# Side-chain substitutions in an antibody Fv against a bacterial DUF433 protein

A surface that mixes charged and nonpolar groups poses a double problem: a binder must cover the greasy parts while compensating any charges it takes out of water. This site on a bacterial DUF433 domain-containing protein was such a surface, with an aspartate and a lysine on a helix beside a tyrosine-proline-tyrosine loop.

Target sequence: MQNLTRITRNPEVMGGKPCIRGMRVTVGTIVGLMASGHSANDILKAYPYLEEADIYEALAYAAWRAEEIEVLLIRA

Starting Fv: VH: QVQLVQSGAEVKKPGASVKVSCKASGYSSSNMAMHWVRQAPGQGLEWMGYIAAGDDDIKYNEKFRGKATMTSDTSASTAYMELSSLRSDDTAVYYCARYSLLIRALAYWGQGTTVTVSS VL: DIVMTQSPSTLSASVGDRVTITCKASQDISSDVAWYQQKPGKAPKLLISDANNLVSGVPSRFSGSGSGTEFTLTISSLQPDDFATYFCQQDRTSPLTFGQGTKLEIK

The predicted pose of the binder on its target:
């Protein structure tokens, strides 16, 4: 199992959205910037508190979530 | 369109402090860093540091550690820089600037705030 | 800290001349260089990003080149409006650093 030590979920931070290292920057923000064609290097310049590893863990989190099968808890 | 508007010029005596503001308007994210740059009269540009993600990440150029204090009010889209224990060699124009992801450089600059320290 | 060294410090040239300003980084910064123009009493104006990317709205007579440790700003045909001070700046690592500036004077 991939260890995503940089991804945090705290109900008091961004409403519990997955964030980077407890900061108020979400995985969704980072993934959205990558999807818009910005390089990791340029993202780090705009958000200099981020590290390259943060970007890759955000992508890994999104990849894991995209492969997630939603299982309904059905009591037969 | 991003605009950075800074507070007006200040004249201070040695030993006083001054707080410069920089309000961002237009499409701008408070999570992105706001940089501060100093220019003494007739001199070049010196990077002072940045503040980002509200007050969650602040980095100072070592030259200005203890002289400058950066804060922000994210609800007002405004960054602040306070200079303490002013000396005559703190006389300078102080700029705020922000990185543009589209342009890939510090593309947005405030108009500058002139701080003059004289007795 | 990465030291950015510009040359020349002052450059005198005539309208129509081709001028070149050089900036040397104390270590490899890939293409992470920007060039700014500054006129007296004004904020710096970005001309070039990422070593060679001409910013929209900047006249095409401006161009940038270089990678690694040596970078140039070229004005192919100097115009009266180009009288100003020019700075290079690296954004590879903190602290961000600027060259000392090149004052371009019209002869």
């Amino acid at each position: 199992m991939q260890n995503l030590t940089r991804i945090t979920r705290n109900p008091e931070v961004m409403g519990g959205k997955p964030c980077i290292r407890g900061m108020r920057v979400t995985v969704g923000t980072i993934v959205g910037l990558m999807a818009s064609g910005h390089s990791a290097n340029d993202i780090l310049k705009a958000y200099p508190y981020l590290e390259e590893a943060d970007i890759y863990e955000a992508l890994a989190y999104a990849a894991w979530r995209a492969e997630e099968i939603e299982v309904l808890l059905i009591r037969a | 369109q991003v605009q950075l508007v800074q507070s007006g010029a200040e004249v201070k005596k040695p030993g006083a402090s001054v707080k410069v503001s920089c309000k961002a308007s237009g499409y701008s994210s408070s999570n992105m860093a706001m940089h501060w740059v100093r220019q003494a009269p007739g001199q070049g540009l010196e990077w002072m540091g940045y503040i980002a993600a509200g007050d969650d990440d602040i980095k100072y150029n070592e030259k200005f550690r203890g002289k400058a204090t950066m804060t922000s009010d994210t609800s007002a889209s405004t960054a602040y820089m306070e200079l303490s224990s002013l000396r005559s060699d703190d006389t300078a124009v102080y700029y705020c600037a922000r990185y543009s992801l589209l342009i890939r450089a510090l593309a947005y600059w405030g108009q500058g705030t002139t701080v003059t320290v004289s007795s | 800290d990465i030291v950015m060294t510009q040359s020349p410090s002052t450059l005198s040239a005539s309208v129509g001349d081709r001028v070149t300003i050089t900036c040397k980084a104390s270590q490899d910064i890939s293409s992470d260089v920007a060039w700014y123009q500054q006129k007296p009493g004004k904020a710096p104006k970005l001309l070039i990003s990422d070593a060679n990317n001409l910013v929209s709205g900047v006249p095409s007579r401006f161009s940038g080149s270089g990678s690694g440790t040596e970078f140039t700003l070229t004005i192919s045909s100097l115009q009266p409006d180009d009288f100003a001070t020019y700075f290079c700046q690296q954004d590879r690592t903190s602290p961000l650093t600027f060259g000392q500036g090149t004052k371009l004077e019209i002869k």

All structures and binding outcomes here were predictions from modeled complexes, not measurements. Residues are numbered sequentially along each chain, without an antibody numbering scheme. Each variant was compared with its parent, the best design up to that point, and only improvements were carried forward.

## Heavy-chain His35 to Asp

The His35 to Asp substitution sharply reduced predicted affinity. This CDR-H1 histidine had only grazed target Lys45, yet the variant could not be placed reliably on the target. So faint a contact hardly explained the loss; the histidine may instead have supported the antibody's own structure.

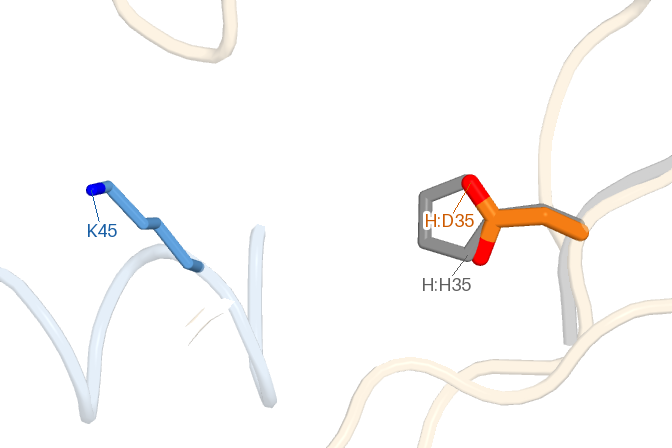
Heavy-chain His35 to Asp, laid onto the parent's pose, with the old side chain gray, the new one orange and target Lys45 blue. Here and below, any dashes link polar atoms that lie close in one sampled model; the text counts only contacts that most of the models share.

## Heavy-chain Asp56 to Lys

Swapped into the parent, Asp56 to Lys left predicted binding about the same. The CDR-H2 aspartate had brushed target Met23 and Arg24, and the lysine found no lasting partner. Tolerance of a charge reversal suggested that this position contributed little.

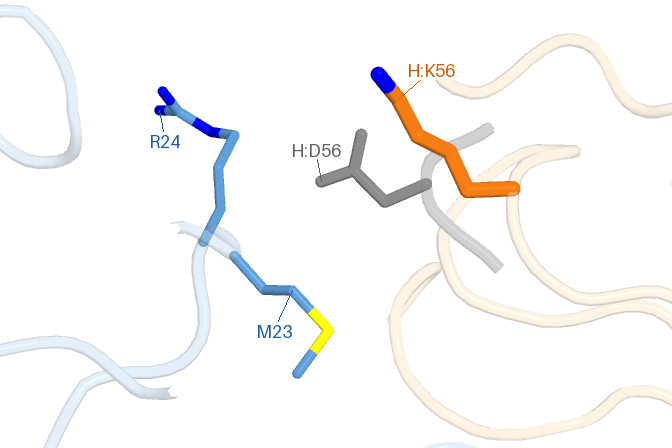
Heavy-chain Asp56 to Lys, with target Met23 and Arg24.

## Heavy-chain Met32 to Gly

Bearing Met32 to Gly, the antibody was predicted to bind less strongly. The CDR-H1 methionine had rested against target Ala46 and Tyr47, which glycine scarcely reached. Heavy-chain Asn31 also lost its hydrogen bond to the target Arg24 backbone, and heavy-chain Ala33 its backbone bond to target Ala46. Glycine probably both removed packing and loosened the loop.

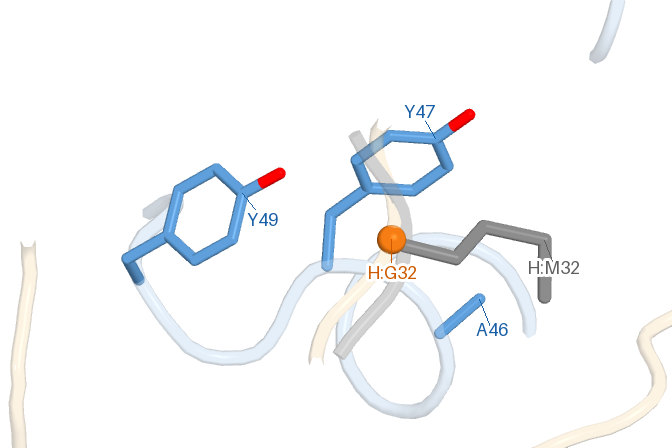
Heavy-chain Met32 to Gly, with target Ala46, Tyr47 and Tyr49.

## Heavy-chain Tyr50 to Arg

The Tyr50 to Arg substitution greatly reduced computed affinity. The CDR-H2 tyrosine had lain against target Pro48, whereas the arginine variant yielded no trustworthy complex. Aromatic faces pair well with proline rings, and a flexible, charged side chain was presumably a poor replacement.

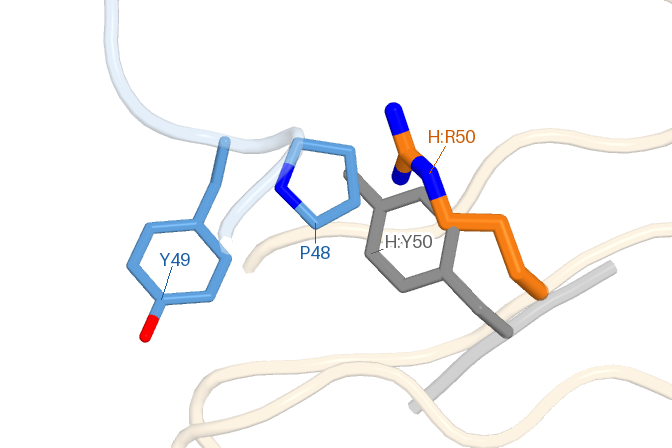
Heavy-chain Tyr50 to Arg, with target Pro48 and Tyr49.

## Heavy-chain Met32 to Thr

Introduced into the parent, Met32 to Thr impaired predicted binding. The variant's position on the target was uncertain, so its contacts could not be read. Taken with the glycine result, this suggested that covering target Ala46 and Tyr47 called for methionine's nonpolar reach.

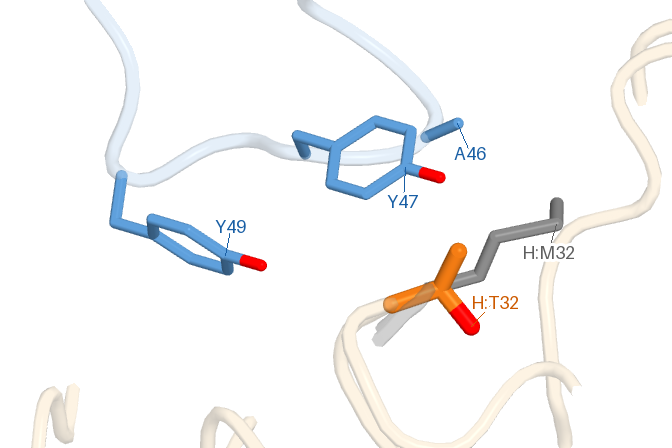
Heavy-chain Met32 to Thr, with target Ala46, Tyr47 and Tyr49.

## Heavy-chain Ala33 to Met

With Ala33 to Met, the antibody was expected to bind far less strongly. The CDR-H1 alanine had touched target Pro48 while its backbone hydrogen-bonded to that of target Ala46. No convincing arrangement emerged with methionine, perhaps because backbones so close together left little room for a long side chain.

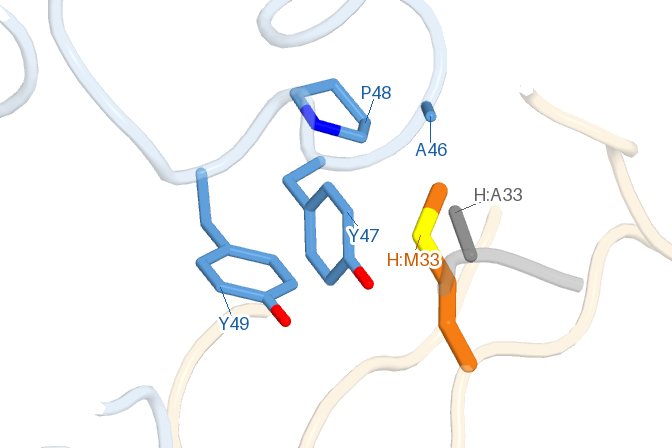
Heavy-chain Ala33 to Met, with target Ala46, Tyr47, Pro48 and Tyr49.

## Heavy-chain Tyr99 to Ser

The Tyr99 to Ser substitution cut predicted affinity severely. This CDR-H3 tyrosine had hydrogen-bonded to target Asp42 and pressed against Lys45 and Ala46 on the same helix. The serine variant had no dependable binding mode. Since the ring and the far-reaching hydroxyl went together, this variant alone could not show which mattered.

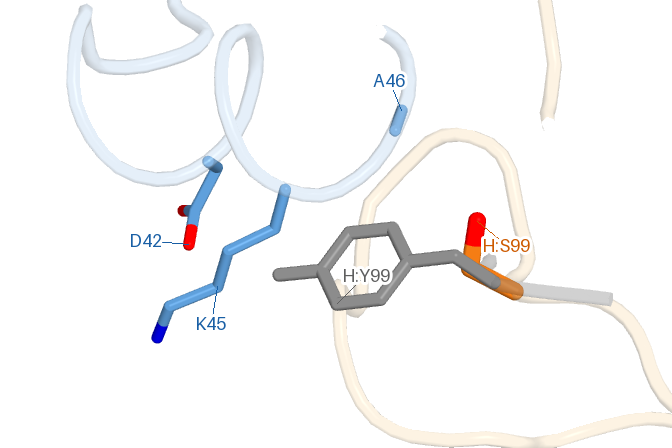
Heavy-chain Tyr99 to Ser, laid onto the parent's pose, with target Asp42, Lys45 and Ala46.

## Heavy-chain Tyr99 to Phe

Placed in the parent, Tyr99 to Phe did not appreciably alter modeled binding. Phenylalanine gave up the hydrogen bond to target Asp42 but still covered target Lys45 and Ala46. Set beside the serine result, this pointed to the ring as the important part. Tyrosine was retained.

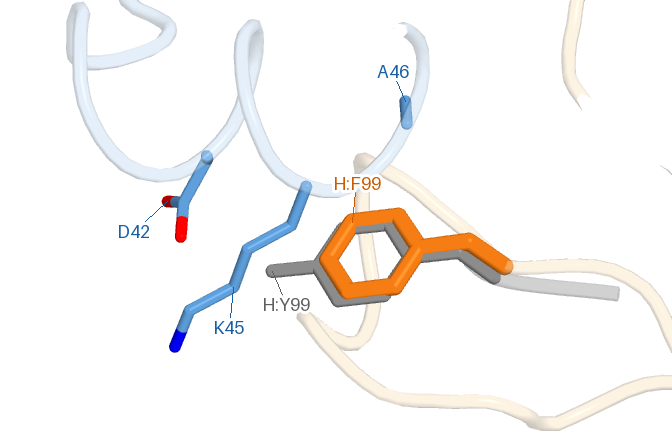
Heavy-chain Tyr99 to Phe, with target Asp42, Lys45 and Ala46.

## Light-chain Asp91 to Tyr

Carrying Asp91 to Tyr, the antibody was predicted to bind much more weakly. The CDR-L3 aspartate had sat against target Lys45 in a salt bridge, and with tyrosine the complex became ill-defined. The lost charge, the added bulk or both could have been responsible.

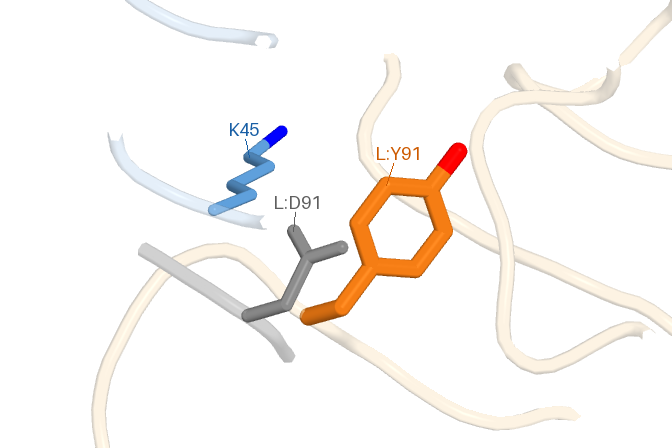
Light-chain Asp91 to Tyr, with target Lys45.

## Light-chain Asp32 to Trp

The Asp32 to Trp substitution steeply lowered predicted affinity. This CDR-L1 aspartate had also formed a salt bridge with target Lys45. The variant could not be positioned with confidence, plausibly because a large neutral ring both removed a countercharge and crowded the lysine.

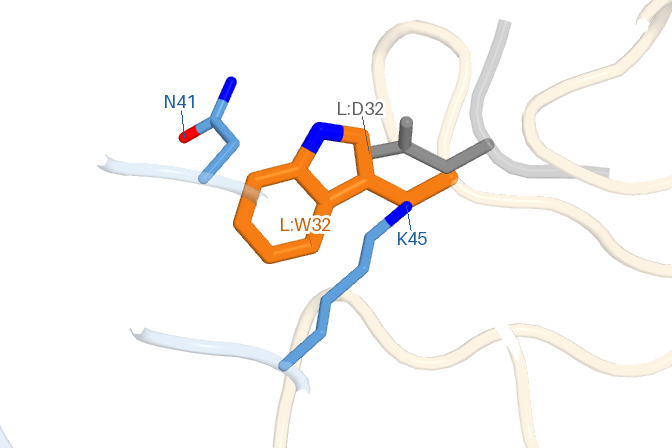
Light-chain Asp32 to Trp, with target Asn41 and Lys45.

## Light-chain Asp32 to Asn

Swapped into the parent, Asp32 to Asn weakened computed binding. Asparagine still reached target Lys45, but through a hydrogen bond in place of the salt bridge. Because asparagine is nearly the same size as aspartate, this comparison implied that the negative charge itself was valuable.

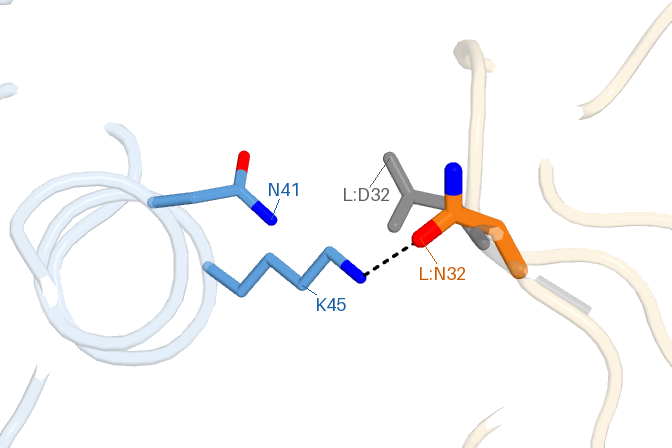
Light-chain Asp32 to Asn, with target Asn41 and Lys45.

## Heavy-chain Ser29 to Asp

Bearing Ser29 to Asp, the antibody was predicted to bind more strongly. The CDR-H1 serine had only skimmed target Tyr47, whereas aspartate lay against it and formed a hydrogen bond. A carboxylate is a good acceptor for a tyrosine hydroxyl, and the gain apparently outweighed a lost hydrogen bond between heavy-chain Asn31 and the target Arg24 backbone. This variant became the parent.

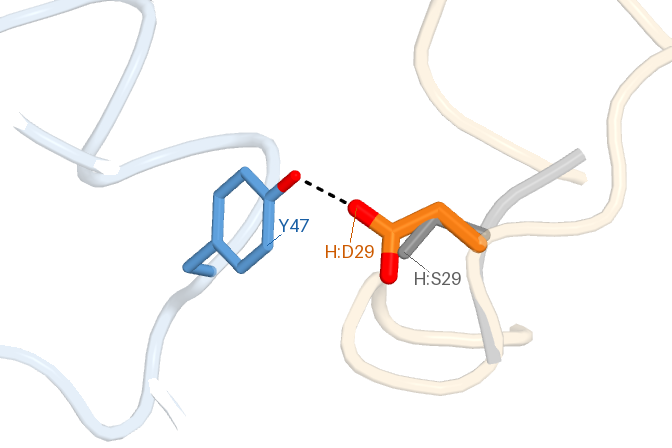
Heavy-chain Ser29 to Asp, with target Tyr47.

## Heavy-chain Ile103 to Lys

The Ile103 to Lys substitution enhanced predicted affinity. Neither residue at this CDR-H3 position touched the target consistently, so the contacts did not explain the gain. An indirect effect on loop shape or overall charge was possible. Lys103 was carried forward alongside Asp29.

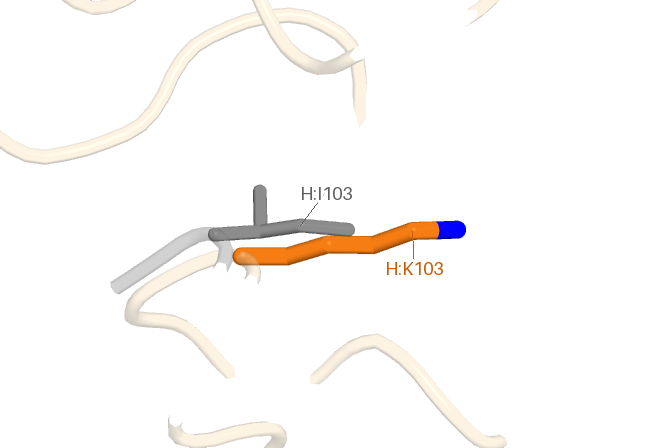
Heavy-chain Ile103 to Lys, with no target residue near enough to be drawn.

## Heavy-chain Ala33 to Leu

Introduced into the new parent, Ala33 to Leu badly impaired modeled binding. Leucine contacted target Pro48 and Tyr49, but the backbone hydrogen bond to target Ala46 disappeared. Heavy-chain Asp29 lost its hold on target Tyr47, and heavy-chain Asn31 its backbone bond to target Tyr49. Light-chain Asp50 gained a salt bridge to target Lys45 but also approached the like-charged target Asp42. As with methionine, extra bulk seemed to prevent CDR-H1 from seating closely.

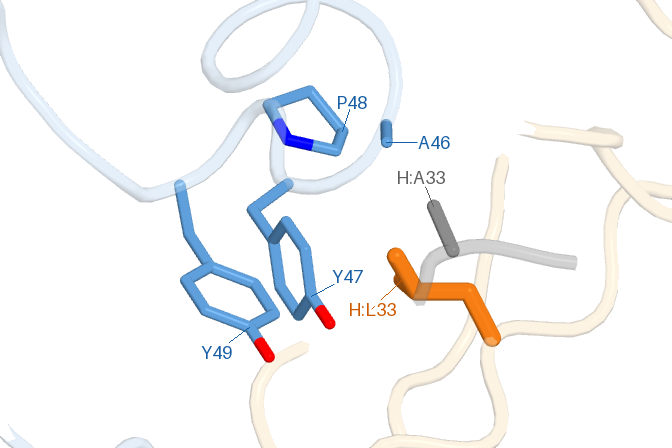
Heavy-chain Ala33 to Leu, with target Ala46, Tyr47, Pro48 and Tyr49.

## Heavy-chain Asp57 to Ile

With Asp57 to Ile, the antibody was expected to bind more tightly. The CDR-H2 aspartate had leaned on target Tyr49; isoleucine kept that contact and also reached target Met23. A hydrocarbon probably suited these largely nonpolar neighbors better than a charge did. New hydrogen bonds also joined heavy-chain Asn31 to target Tyr49, and light-chain Asp32 to target Asn41. Ile57 was added to the parent.

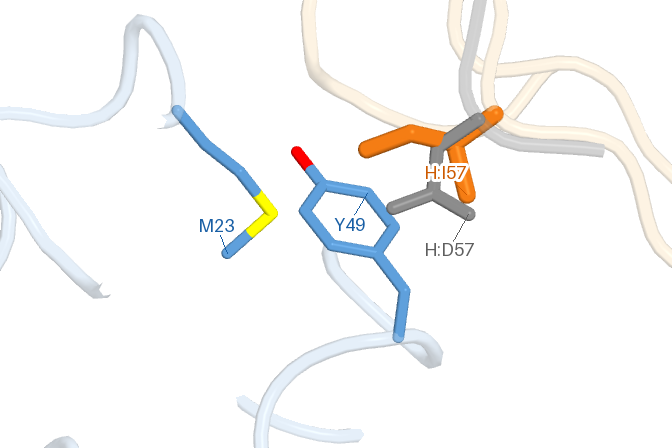
Heavy-chain Asp57 to Ile, with target Met23 and Tyr49.

## Heavy-chain Ser28 to Thr

The Ser28 to Thr substitution was essentially neutral for predicted affinity. Neither side chain at this CDR-H1 position made a persistent target contact, so the extra methyl group apparently had nothing to engage. Serine stayed.

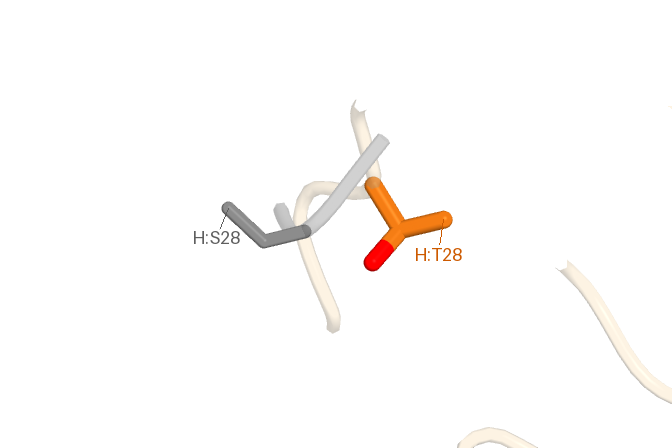
Heavy-chain Ser28 to Thr, with no target residue close enough to show.

## Light-chain Pro95 to Ser

Placed in the parent, Pro95 to Ser left computed binding much as it was. This CDR-L3 position had no stable contact with the target before or after, and proline's rigidity seemed dispensable here. The substitution was not kept.

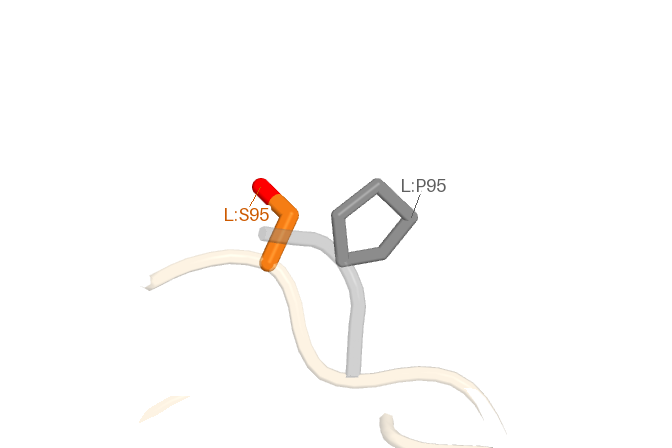
Light-chain Pro95 to Ser, with no target residue within drawing range.

## Heavy-chain Tyr50 to Leu

Carrying Tyr50 to Leu, the antibody was predicted to bind far less strongly. In this parent, the tyrosine both covered target Pro48 and hydrogen-bonded to the target Tyr49 backbone; leucine kept only the proline contact. Heavy-chain Lys59 gained a hydrogen bond to the target Pro48 backbone, but CDR-H1 suffered: Asp29 no longer packed against target Tyr47, and Asn31 and Ala33 lost hydrogen bonds to target Tyr49 and Ala46, respectively. Together with the arginine result, this suggested that tyrosine's ring, hydroxyl or both helped align the wider interface.

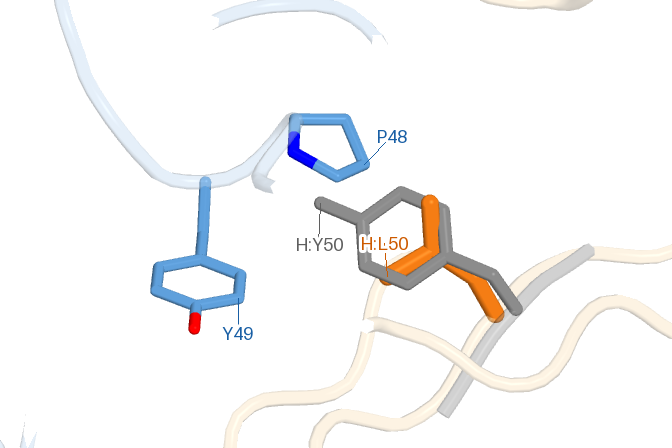
Heavy-chain Tyr50 to Leu, with target Pro48 and Tyr49.

## Heavy-chain Ser29 to Asp, Asp57 to Ile and Ile103 to Lys together

The best design combined these three substitutions and was predicted to bind far better than the starting Fv, with a confidently modeled interface.

Final Fv: VH: QVQLVQSGAEVKKPGASVKVSCKASGYSDSNMAMHWVRQAPGQGLEWMGYIAAGDDIIKYNEKFRGKATMTSDTSASTAYMELSSLRSDDTAVYYCARYSLLKRALAYWGQGTTVTVSS VL: DIVMTQSPSTLSASVGDRVTITCKASQDISSDVAWYQQKPGKAPKLLISDANNLVSGVPSRFSGSGSGTEFTLTISSLQPDDFATYFCQQDRTSPLTFGQGTKLEIK

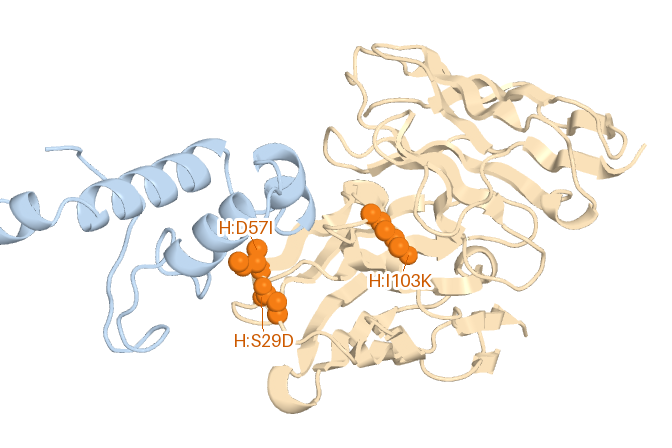
The whole final complex, with the target pale blue, the antibody pale orange and the side chains that differ from the start as orange spheres.

## What this target wants from a binder

The predictions favored an interface centered on target Lys45 through Tyr49. Around Lys45 they preferred small acidic side chains at light-chain positions 32 and 91, with an aromatic ring, tyrosine or phenylalanine, at heavy-chain position 99. Along target Ala46 to Tyr49, they favored three heavy-chain features: a long nonpolar methionine at 32, a small alanine at 33 that let the backbones meet, and tyrosine at 50 against the target proline.

Toward the edges, the models rewarded a hydrogen-bond acceptor, aspartate, at heavy-chain 29 facing target Tyr47, and hydrophobic isoleucine at heavy-chain 57 facing target Met23 and Tyr49. They also preferred histidine to aspartate at heavy-chain 35 and lysine to isoleucine at heavy-chain 103, for reasons the contacts left open. Heavy-chain 28 and 56 and light-chain 95 tolerated the one substitution tried at each.

The predictions argued against neutralizing the partners of target Lys45 and, in the heavy chain, against enlarging Ala33, shortening Met32 or giving up the aromatic residues at 50 and 99.